The target is a bacterial fasciclin domain-containing protein.

Target sequence: MSTIVDIAVSNENFSTLVAAVQAAGLVEALQSEGPFTVFAPVNDAFAALPPGTVQTLVDNPPQLARILKFHVVSGRWTQEALRQHSVLTSLEGSAIPIRFDPFEVKNSTVVSPDIEASNGIIHVIDRVILMG

Starting minibinder: SQDELDIAELERLIAAYQKLKNVSPELFMARLQAHDAMMTFKRFKDEGSPRDRASRRRFRRKLRRFRRLLRRAQQ

Predicted structure:
Amino acid sequence: MSTIVDIAVSNENFSTLVAAVQAAGLVEALQSEGPFTVFAPVNDAFAALPPGTVQTLVDNPPQLARILKFHVVSGRWTQEALRQHSVLTSLEGSAIPIRFDPFEVKNSTVVSPDIEASNGIIHVIDRVILMG
Amino acid sequence: SQDELDIAELERLIAAYQKLKNVSPELFMARLQAHDAMMTFKRFKDEGSPRDRASRRRFRRKLRRFRRLLRRAQQ
Repeated sequence: MSTIVDIAVSNENFSTLVAAVQAAGLVEALQSEGPFTVFAPVNDAFAALPPGTVQTLVDNPPQLARILKFHVVSGRWTQEALRQHSVLTSLEGSAIPIRFDPFEVKNSTVVSPDIEASNGIIHVIDRVILMG
Repeated sequence: SQDELDIAELERLIAAYQKLKNVSPELFMARLQAHDAMMTFKRFKDEGSPRDRASRRRFRRKLRRFRRLLRRAQQ
């Protein structure tokens, strides 16, 4: 069964996310046992950021890592499990508000929930989420 | 409307931001958070709901912070 990283590498819609995870030095962490729940932005989500944002973050790995860790929560959080919660604490430490009907995490819509990995869950989102 | 003026102001501030030679990590994040707040505000602004009002307040707060930090960086 594929890890979160294996699934992300295998899908071209996550190529920007994979590059960001590599630049931030988070590959080994996300390959660990976890479990993790990752809110994974697609390439179009990164493209919606202001021009030059991704390159600037790549050039500042600690800041990139902090933003990427905001997309990660400890534990296996299926859509069903998340219905019992209004907020999660990210690996970065900031709160992620959770809403339903539709399924949203902070300002982003979950477009493909409950992708199972050997070390966690991926929820595909349509915007990059930010602390604050 | 004030909303249209606020969006236009953010666009002007972003243009000024792009002319800077050096940008602190704090200013970079403030620009990014203001942009995110504007996008969220645009998504909810016609609902007449608590999140309509909350997203507008957040956008104005992030806009003020970005404006302040940008002005300091231009000095």

All structures and binding changes here come from a computer model's assessment of predicted interfaces, not from measurement.

The first variant changes the binder's arginine 12 to glutamate and arginine 58 to glutamate. Computed binding stays about the same. Position 12, on the first helix, has no steady target contact either way. Arg58, on the third, hydrogen-bonds to the backbone of the target's Gly132 but lies near its positive Lys106. Glu58 loses both the bond and the repulsion, which may cancel out. The starting sequence remains the working design.

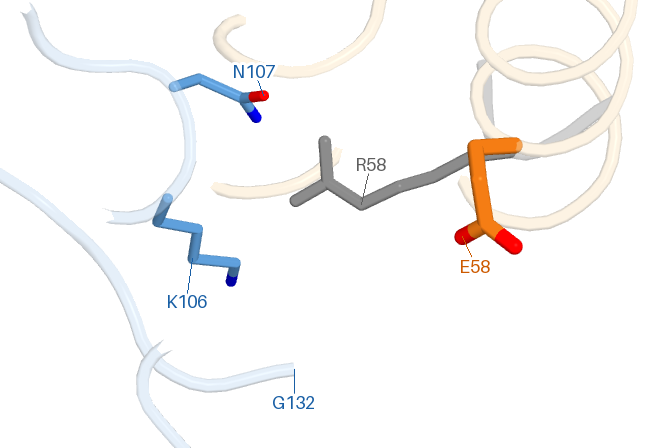
Arginine 58 to glutamate near the target's Lys106, Asn107 and Gly132, with the old side chain gray, the new one orange and target residues blue. These views use one predicted model apiece and draw its polar contacts as dashes; the discussion ignores those that don't recur across predictions.

Three swaps on the second helix come next: phenylalanine 28 to leucine, threonine 40 to aspartate and arginine 43 to lysine. The calculation favors them. Asp40 keeps threonine's hydrogen bond to the target's Asn107, and its negative charge makes a salt bridge with the target's Arg127. Lys43 preserves arginine's links to the target's Glu104, Thr109 and Asn107 backbone, while sitting clear of Arg127 in this model. Leu28 covers less than phenylalanine did, packing only against the target's Thr56. Better charge matching is a plausible cause, though no swap is isolated. This becomes the working design.

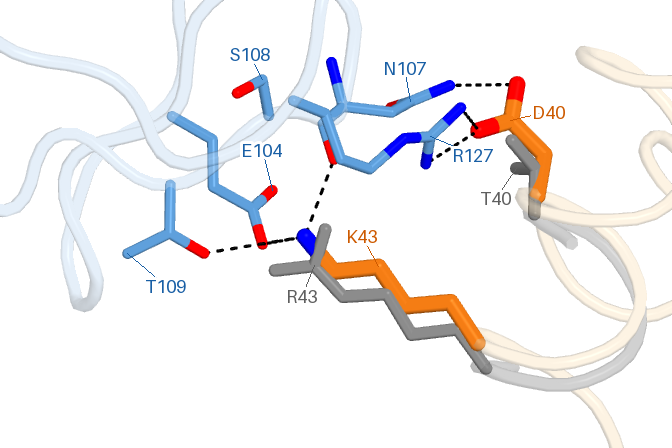
Arginine 43 to lysine and threonine 40 to aspartate, with the target's Glu104, Asn107, Thr109 and Arg127.

With leucine 28 to glutamine, methionine 29 to threonine and aspartate 40 to alanine, computed binding drops sharply. The model cannot place the binder reliably, so only the old contacts offer clues. Leu28 rests on the target's Thr56 and Met29 on its Leu130 and Met131, packing that polar replacements would probably do less well. Alanine also cannot bridge to the target's Arg127. The swaps are dropped.

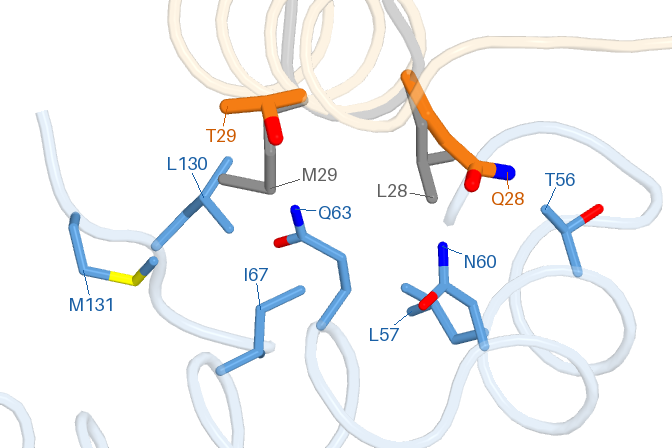
Leucine 28 to glutamine and methionine 29 to threonine, laid onto the earlier pose near the target's Thr56, Leu130 and Met131.

Changing leucine 28 to alanine and leucine 32 to isoleucine makes the modelled interaction much weaker. Ala28 scarcely reaches the target's Thr56, whereas Ile32 still meets its Thr53 and Leu57. Farther along the helix, the binder's Asp36 and Lys43 lose their salt bridges to the target's Lys106 and Glu104. Altered packing at one end may unsettle the charged pairs at the other. The working design stands.

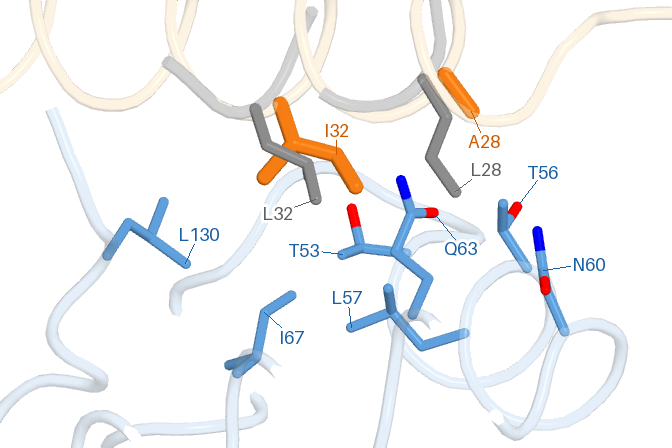
Leucine 32 to isoleucine and leucine 28 to alanine, beside the target's Thr53, Thr56 and Leu57.

Lysine 43 to tyrosine, together with lysine 62 to threonine, is strongly disfavored by the calculation. No dependable pose emerges. Lys62 only grazes the target's Gly132, so suspicion falls on position 43, where a neutral ring cannot reproduce lysine's salt bridge with the target's Glu104. Both lysines stay.

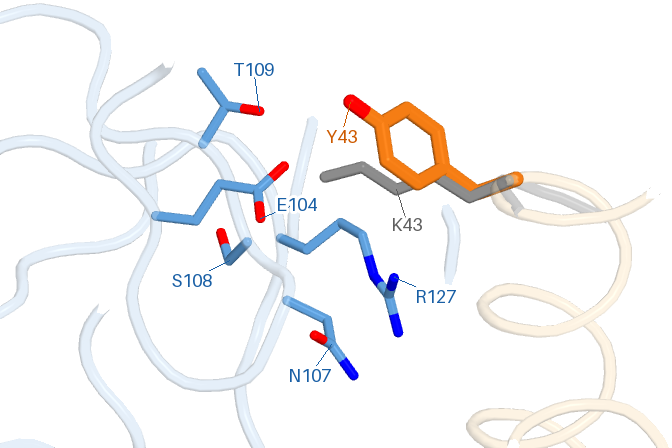
Lysine 43 to tyrosine, laid onto the earlier pose by the target's Glu104, Asn107 and Thr109.

The next variant takes aspartate 40 to serine and arginine 51 to glutamine, and computed binding falls a long way. Ser40 still hydrogen-bonds to the target's Asn107 but has no charge for its Arg127. On the third helix, Gln51 gives up arginine's salt bridge to the target's Glu104 and its packing on Arg99. The binder shifts, and its Asp36 also loses its bridge to Arg127. Neutral polar groups seem poor substitutes for these charges, and neither is kept.

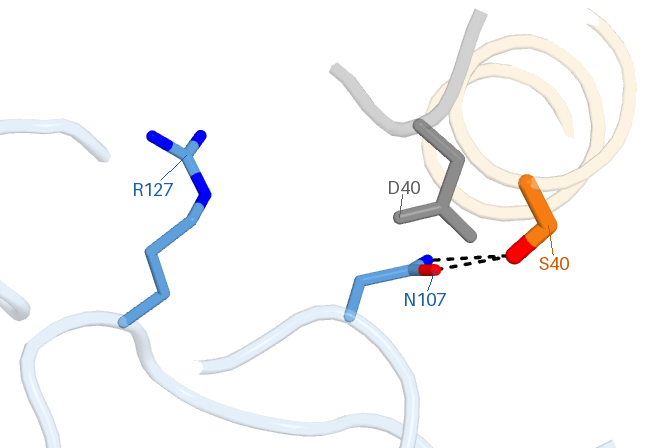
Aspartate 40 to serine, with the target's Asn107 and Arg127.

When arginine 31 goes to tyrosine and aspartate 36 to glutamate, the modelled interaction gets stronger. Tyr31 trades a hydrogen bond with the target's Thr53 for packing on its Pro50; aromatic rings often sit well against proline. Glu36, one carbon longer than aspartate, keeps the salt bridge to the target's Lys106 and the packing on Leu130. It loses the bridge to Arg127 but forms backbone hydrogen bonds with the target's Arg127 and Leu130. Either swap could be responsible, and both enter the working design.

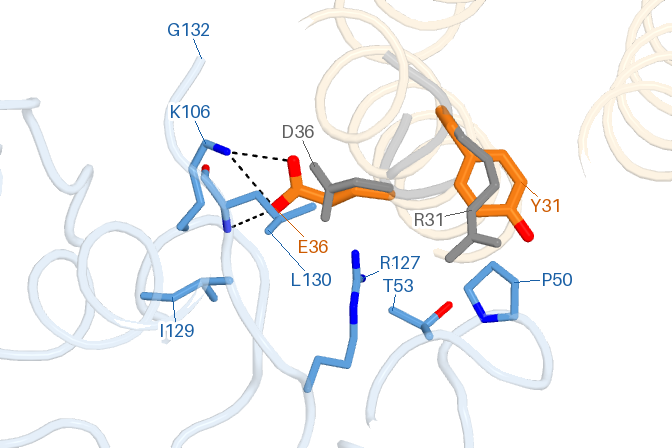
Aspartate 36 to glutamate and arginine 31 to tyrosine, with the target's Pro50, Thr53, Lys106, Arg127 and Leu130.

A variant with tyrosine 31 to lysine, glutamate 36 to aspartate and arginine 51 to glutamate sends computed binding far down. Its placement is too uncertain to read contacts from. The earlier working design had Asp36 and a positive residue at 31, so the charge reversal at 51 is the leading suspect: it would put an acid where arginine paired with the target's Glu104. Nothing is carried forward.

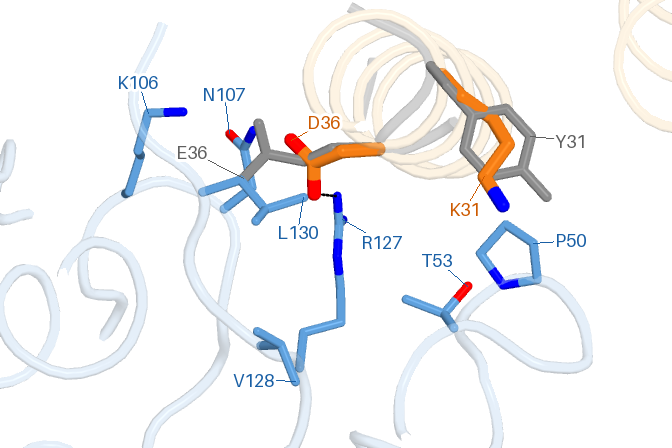
Glutamate 36 to aspartate and tyrosine 31 to lysine, near the target's Pro50, Lys106, Arg127 and Leu130.

The calculation heavily disfavors glutamine 33 to glutamate combined with lysine 43 to glutamine. Glu33 exchanges a hydrogen bond to the target's Met131 backbone for one to Gly132, and gains a salt bridge with its Lys106. But the pose moves, the binder's Glu36 loses its own bridge to Lys106, and Gln43 holds none of lysine's partners. A new salt bridge may add little when it merely takes over a neighbor's partner. The working design is unchanged.

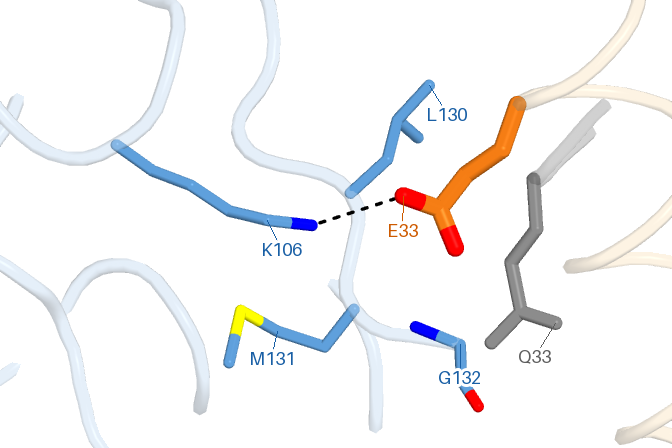
Glutamine 33 to glutamate, with the target's Lys106, Leu130, Met131 and Gly132.

Proline 25 to isoleucine and leucine 32 to phenylalanine leave the modelled interaction far weaker. The model finds no convincing arrangement. Pro25 only brushes the target's Gln63, though proline may help shape the start of the second helix. Leu32 lies against the target's Thr53, where a rigid ring might not fit. Neither explanation can be confirmed, and the pair is set aside.

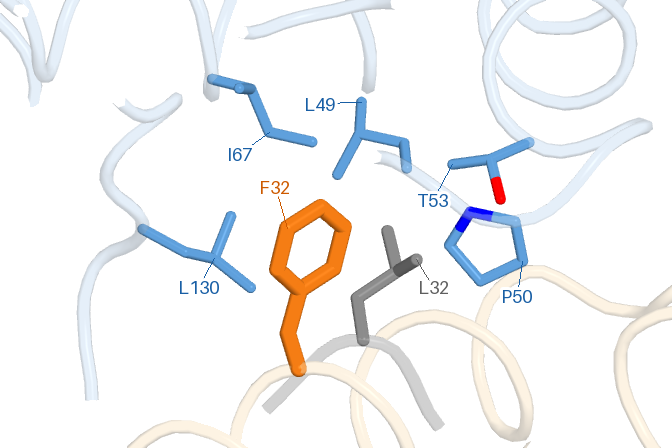
Leucine 32 to phenylalanine, among the target's Leu49, Pro50, Thr53, Ile67 and Leu130.

Next come leucine 28 to isoleucine, glutamate 36 to methionine and methionine 39 to alanine. Computed binding goes down steeply. Ile28 keeps the target's Thr56 but loses its Gln63. Met36 packs on the target's Leu130 without glutamate's salt bridge or hydrogen bonds, and Ala39 hardly reaches the target's Arg127, on which methionine lay. Packing alone appears insufficient at 36, although all three swaps remove something. None is retained.

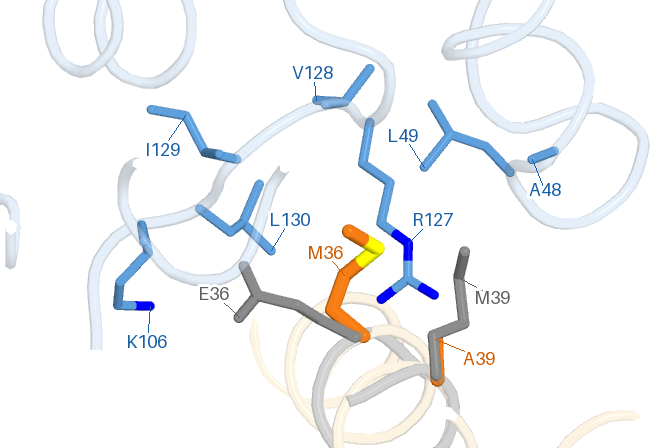
Glutamate 36 to methionine and methionine 39 to alanine, near the target's Lys106, Arg127 and Leu130.

Glutamine 33 to valine, histidine 35 to glutamate and lysine 43 to glutamate are strongly disfavored as a set. There is no trustworthy pose to inspect. Valine's side chain cannot hydrogen-bond to the target's Met131, Glu35 would bring charge to its nonpolar Leu49 and Pro50, and Glu43 would likely repel its Glu104. The working design stays as it is.

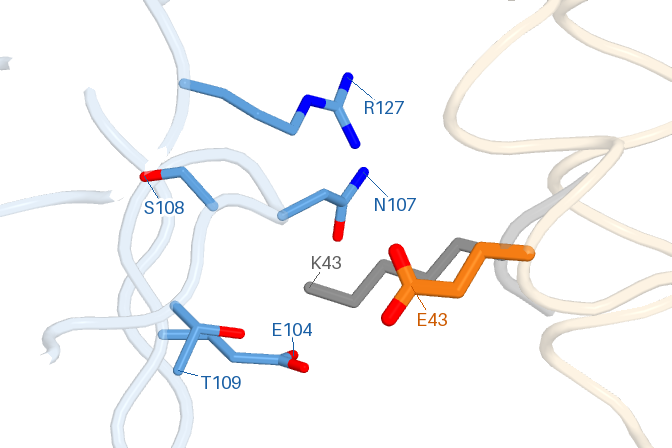
Lysine 43 to glutamate, laid onto the earlier pose by the target's Glu104, Asn107 and Thr109.

After methionine 29 to histidine and arginine 51 to aspartate, the modelled interaction weakens greatly. His29 touches the target's Met131 and hydrogen-bonds to its backbone, but loses methionine's packing on Gln63 and Ile67. Asp51 pairs with the target's Arg99 instead of Glu104. That looks attractive, since it relieves a like-charge contact, yet every variant so far that removes Arg51 has fared badly, albeit always with other swaps. This one is discarded too.

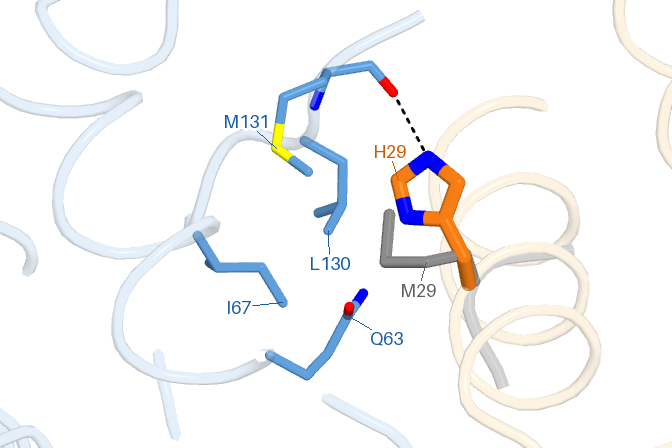
Methionine 29 to histidine, with the target's Gln63, Ile67, Leu130 and Met131.

Swapping histidine 35 to serine and lysine 62 to glutamate lowers computed binding by a wide margin. The small Ser35 retains the target's Pro50 but not its Leu49, and Glu62 has no steady partner. The binder also shifts, separating its Leu32 from the target's Thr53 and breaking the bond from its Gln33 to the target's Met131. Histidine's bulk may help seat the helix. The old residues remain.

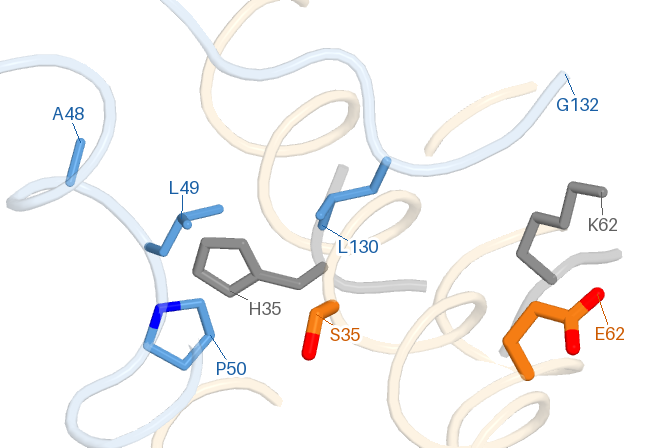
Histidine 35 to serine and lysine 62 to glutamate, with the target's Leu49, Pro50 and Gly132.

Two conservative swaps, glutamine 33 to asparagine and arginine 58 to lysine, are disfavored by the calculation. Asn33 still hydrogen-bonds to the target's Met131 backbone, and Lys58 still bonds to its Gly132 while lying near Lys106. The contacts do not explain the decline, and the variant is not adopted.

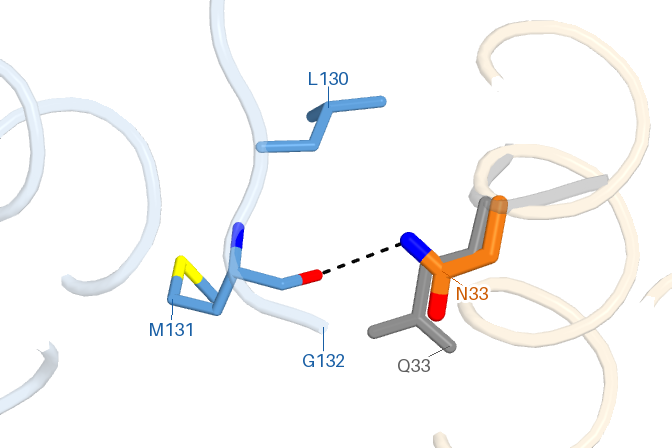
Glutamine 33 to asparagine, beside the target's Leu130, Met131 and Gly132.

With leucine 32 to alanine and glutamate 36 to arginine, computed binding goes down. The binder settles differently, with Ala32 against the target's Pro50 and Leu130 instead of Thr53. Arg36 finds a hydrogen bond to the target's Val128 backbone, but forfeits the Lys106 salt bridge and sits close to the positive Arg127. Fresh packing by the binder's Leu28 on the target's Thr53 and Leu57 may cushion the loss. The working design holds.

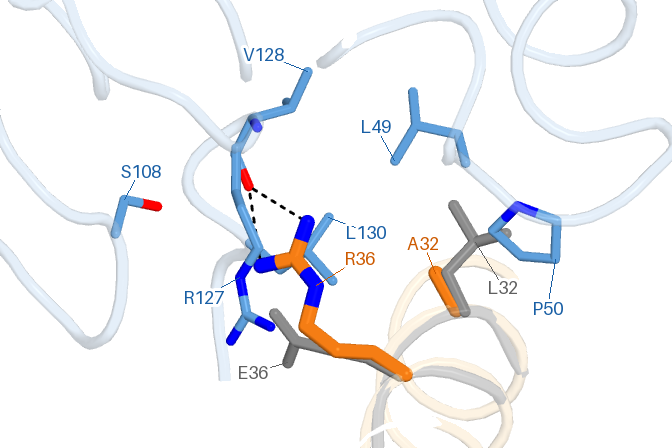
Glutamate 36 to arginine and leucine 32 to alanine, with the old binder laid onto the new pose near the target's Pro50, Arg127, Val128 and Leu130.

Another variant changes leucine 32 to methionine and phenylalanine 44 to tyrosine. Computed binding goes up. Where leucine touched only the target's Thr53, the longer, flexible Met32 also reaches its Leu57, Ile67 and Leu130. Tyr44 keeps the ring against the target's Asn107, and the added hydroxyl allows hydrogen bonds with its Arg99, Glu104 and Asn107. The binder's first helix also comes into contact with the target's Pro51. Both swaps plausibly contribute, and this is the new working design.

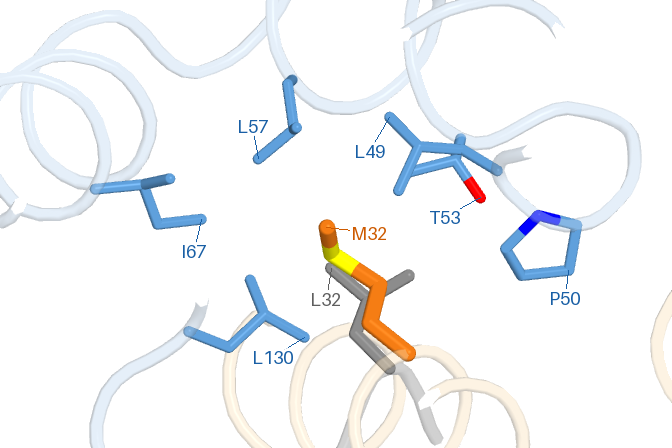
Leucine 32 to methionine, among the target's Thr53, Leu57, Ile67 and Leu130.

Tyrosine 44 to asparagine, paired with lysine 62 to leucine, makes the modelled interaction weaker. Asn44 is polar but short: it barely meets the target's Asn107 and makes none of tyrosine's hydrogen bonds. Leu62 loses only a glancing touch with the target's Gly132, so lost reach at 44 is the likelier cause. The swaps are not kept.

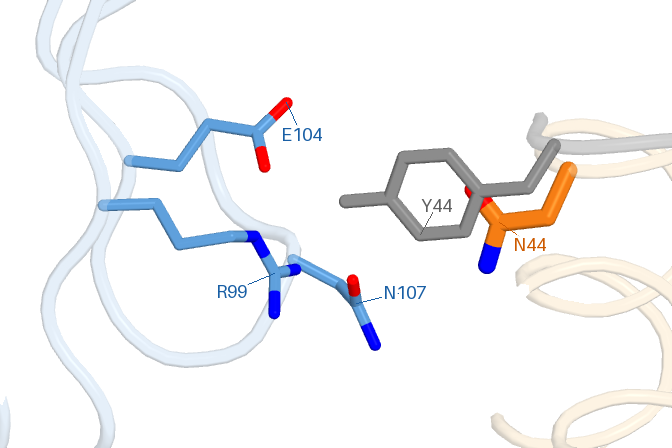
Tyrosine 44 to asparagine, with the target's Arg99, Glu104 and Asn107.

The best design overall is the working design, which differs from the start by Leu28, Tyr31, Met32, Glu36, Asp40, Lys43 and Tyr44. Its predicted binding is far stronger than the start's, and its interface is modelled with confidence.

Final sequence: SQDELDIAELERLIAAYQKLKNVSPELLMAYMQAHEAMMDFKKYKDEGSPRDRASRRRFRRKLRRFRRLLRRAQQ

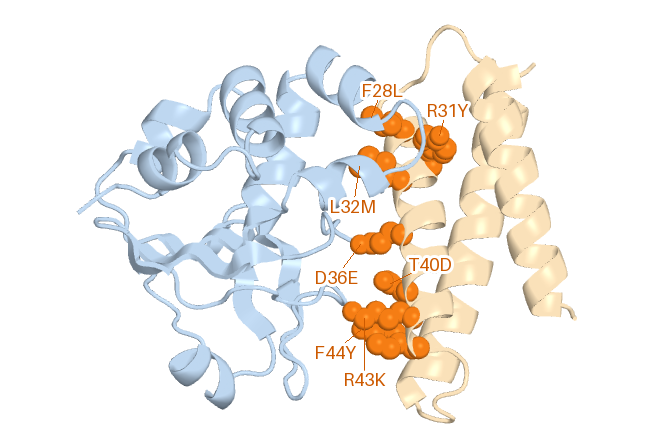
The final complex, with the target pale blue, the binder pale orange and side chains that differ from the start as orange spheres.

The predictions favor a binder whose second helix offers packing at one end and matched charges at the other, though swaps made in groups leave each position's share uncertain. At the packing end, the binder's Leu28, Met29 and Met32 cover the target's Thr53, Thr56, Leu57, Ile67, Leu130 and Met131, with a long, flexible side chain apparently suiting 32. Rings at binder positions 31 and 35 rest on the target's Pro50, and Gln33 bonds to its Met131 backbone.

At the charged end, the calculation prefers acids at binder positions 36 and 40, glutamate facing the target's Lys106 and aspartate facing its Arg127, against which the binder's Met39 also packs. The target's Glu104 is best met by the binder's Lys43 and Arg51, with Tyr44 hydrogen-bonding alongside. Binder positions 12 and 58 tolerate a joint switch to glutamate. The predictions argue against cutting the packing residues down to alanine or serine, shortening Tyr44, and neutralizing or reversing the charges at 36, 40, 43 and 51, even when the replacement finds a new contact of its own.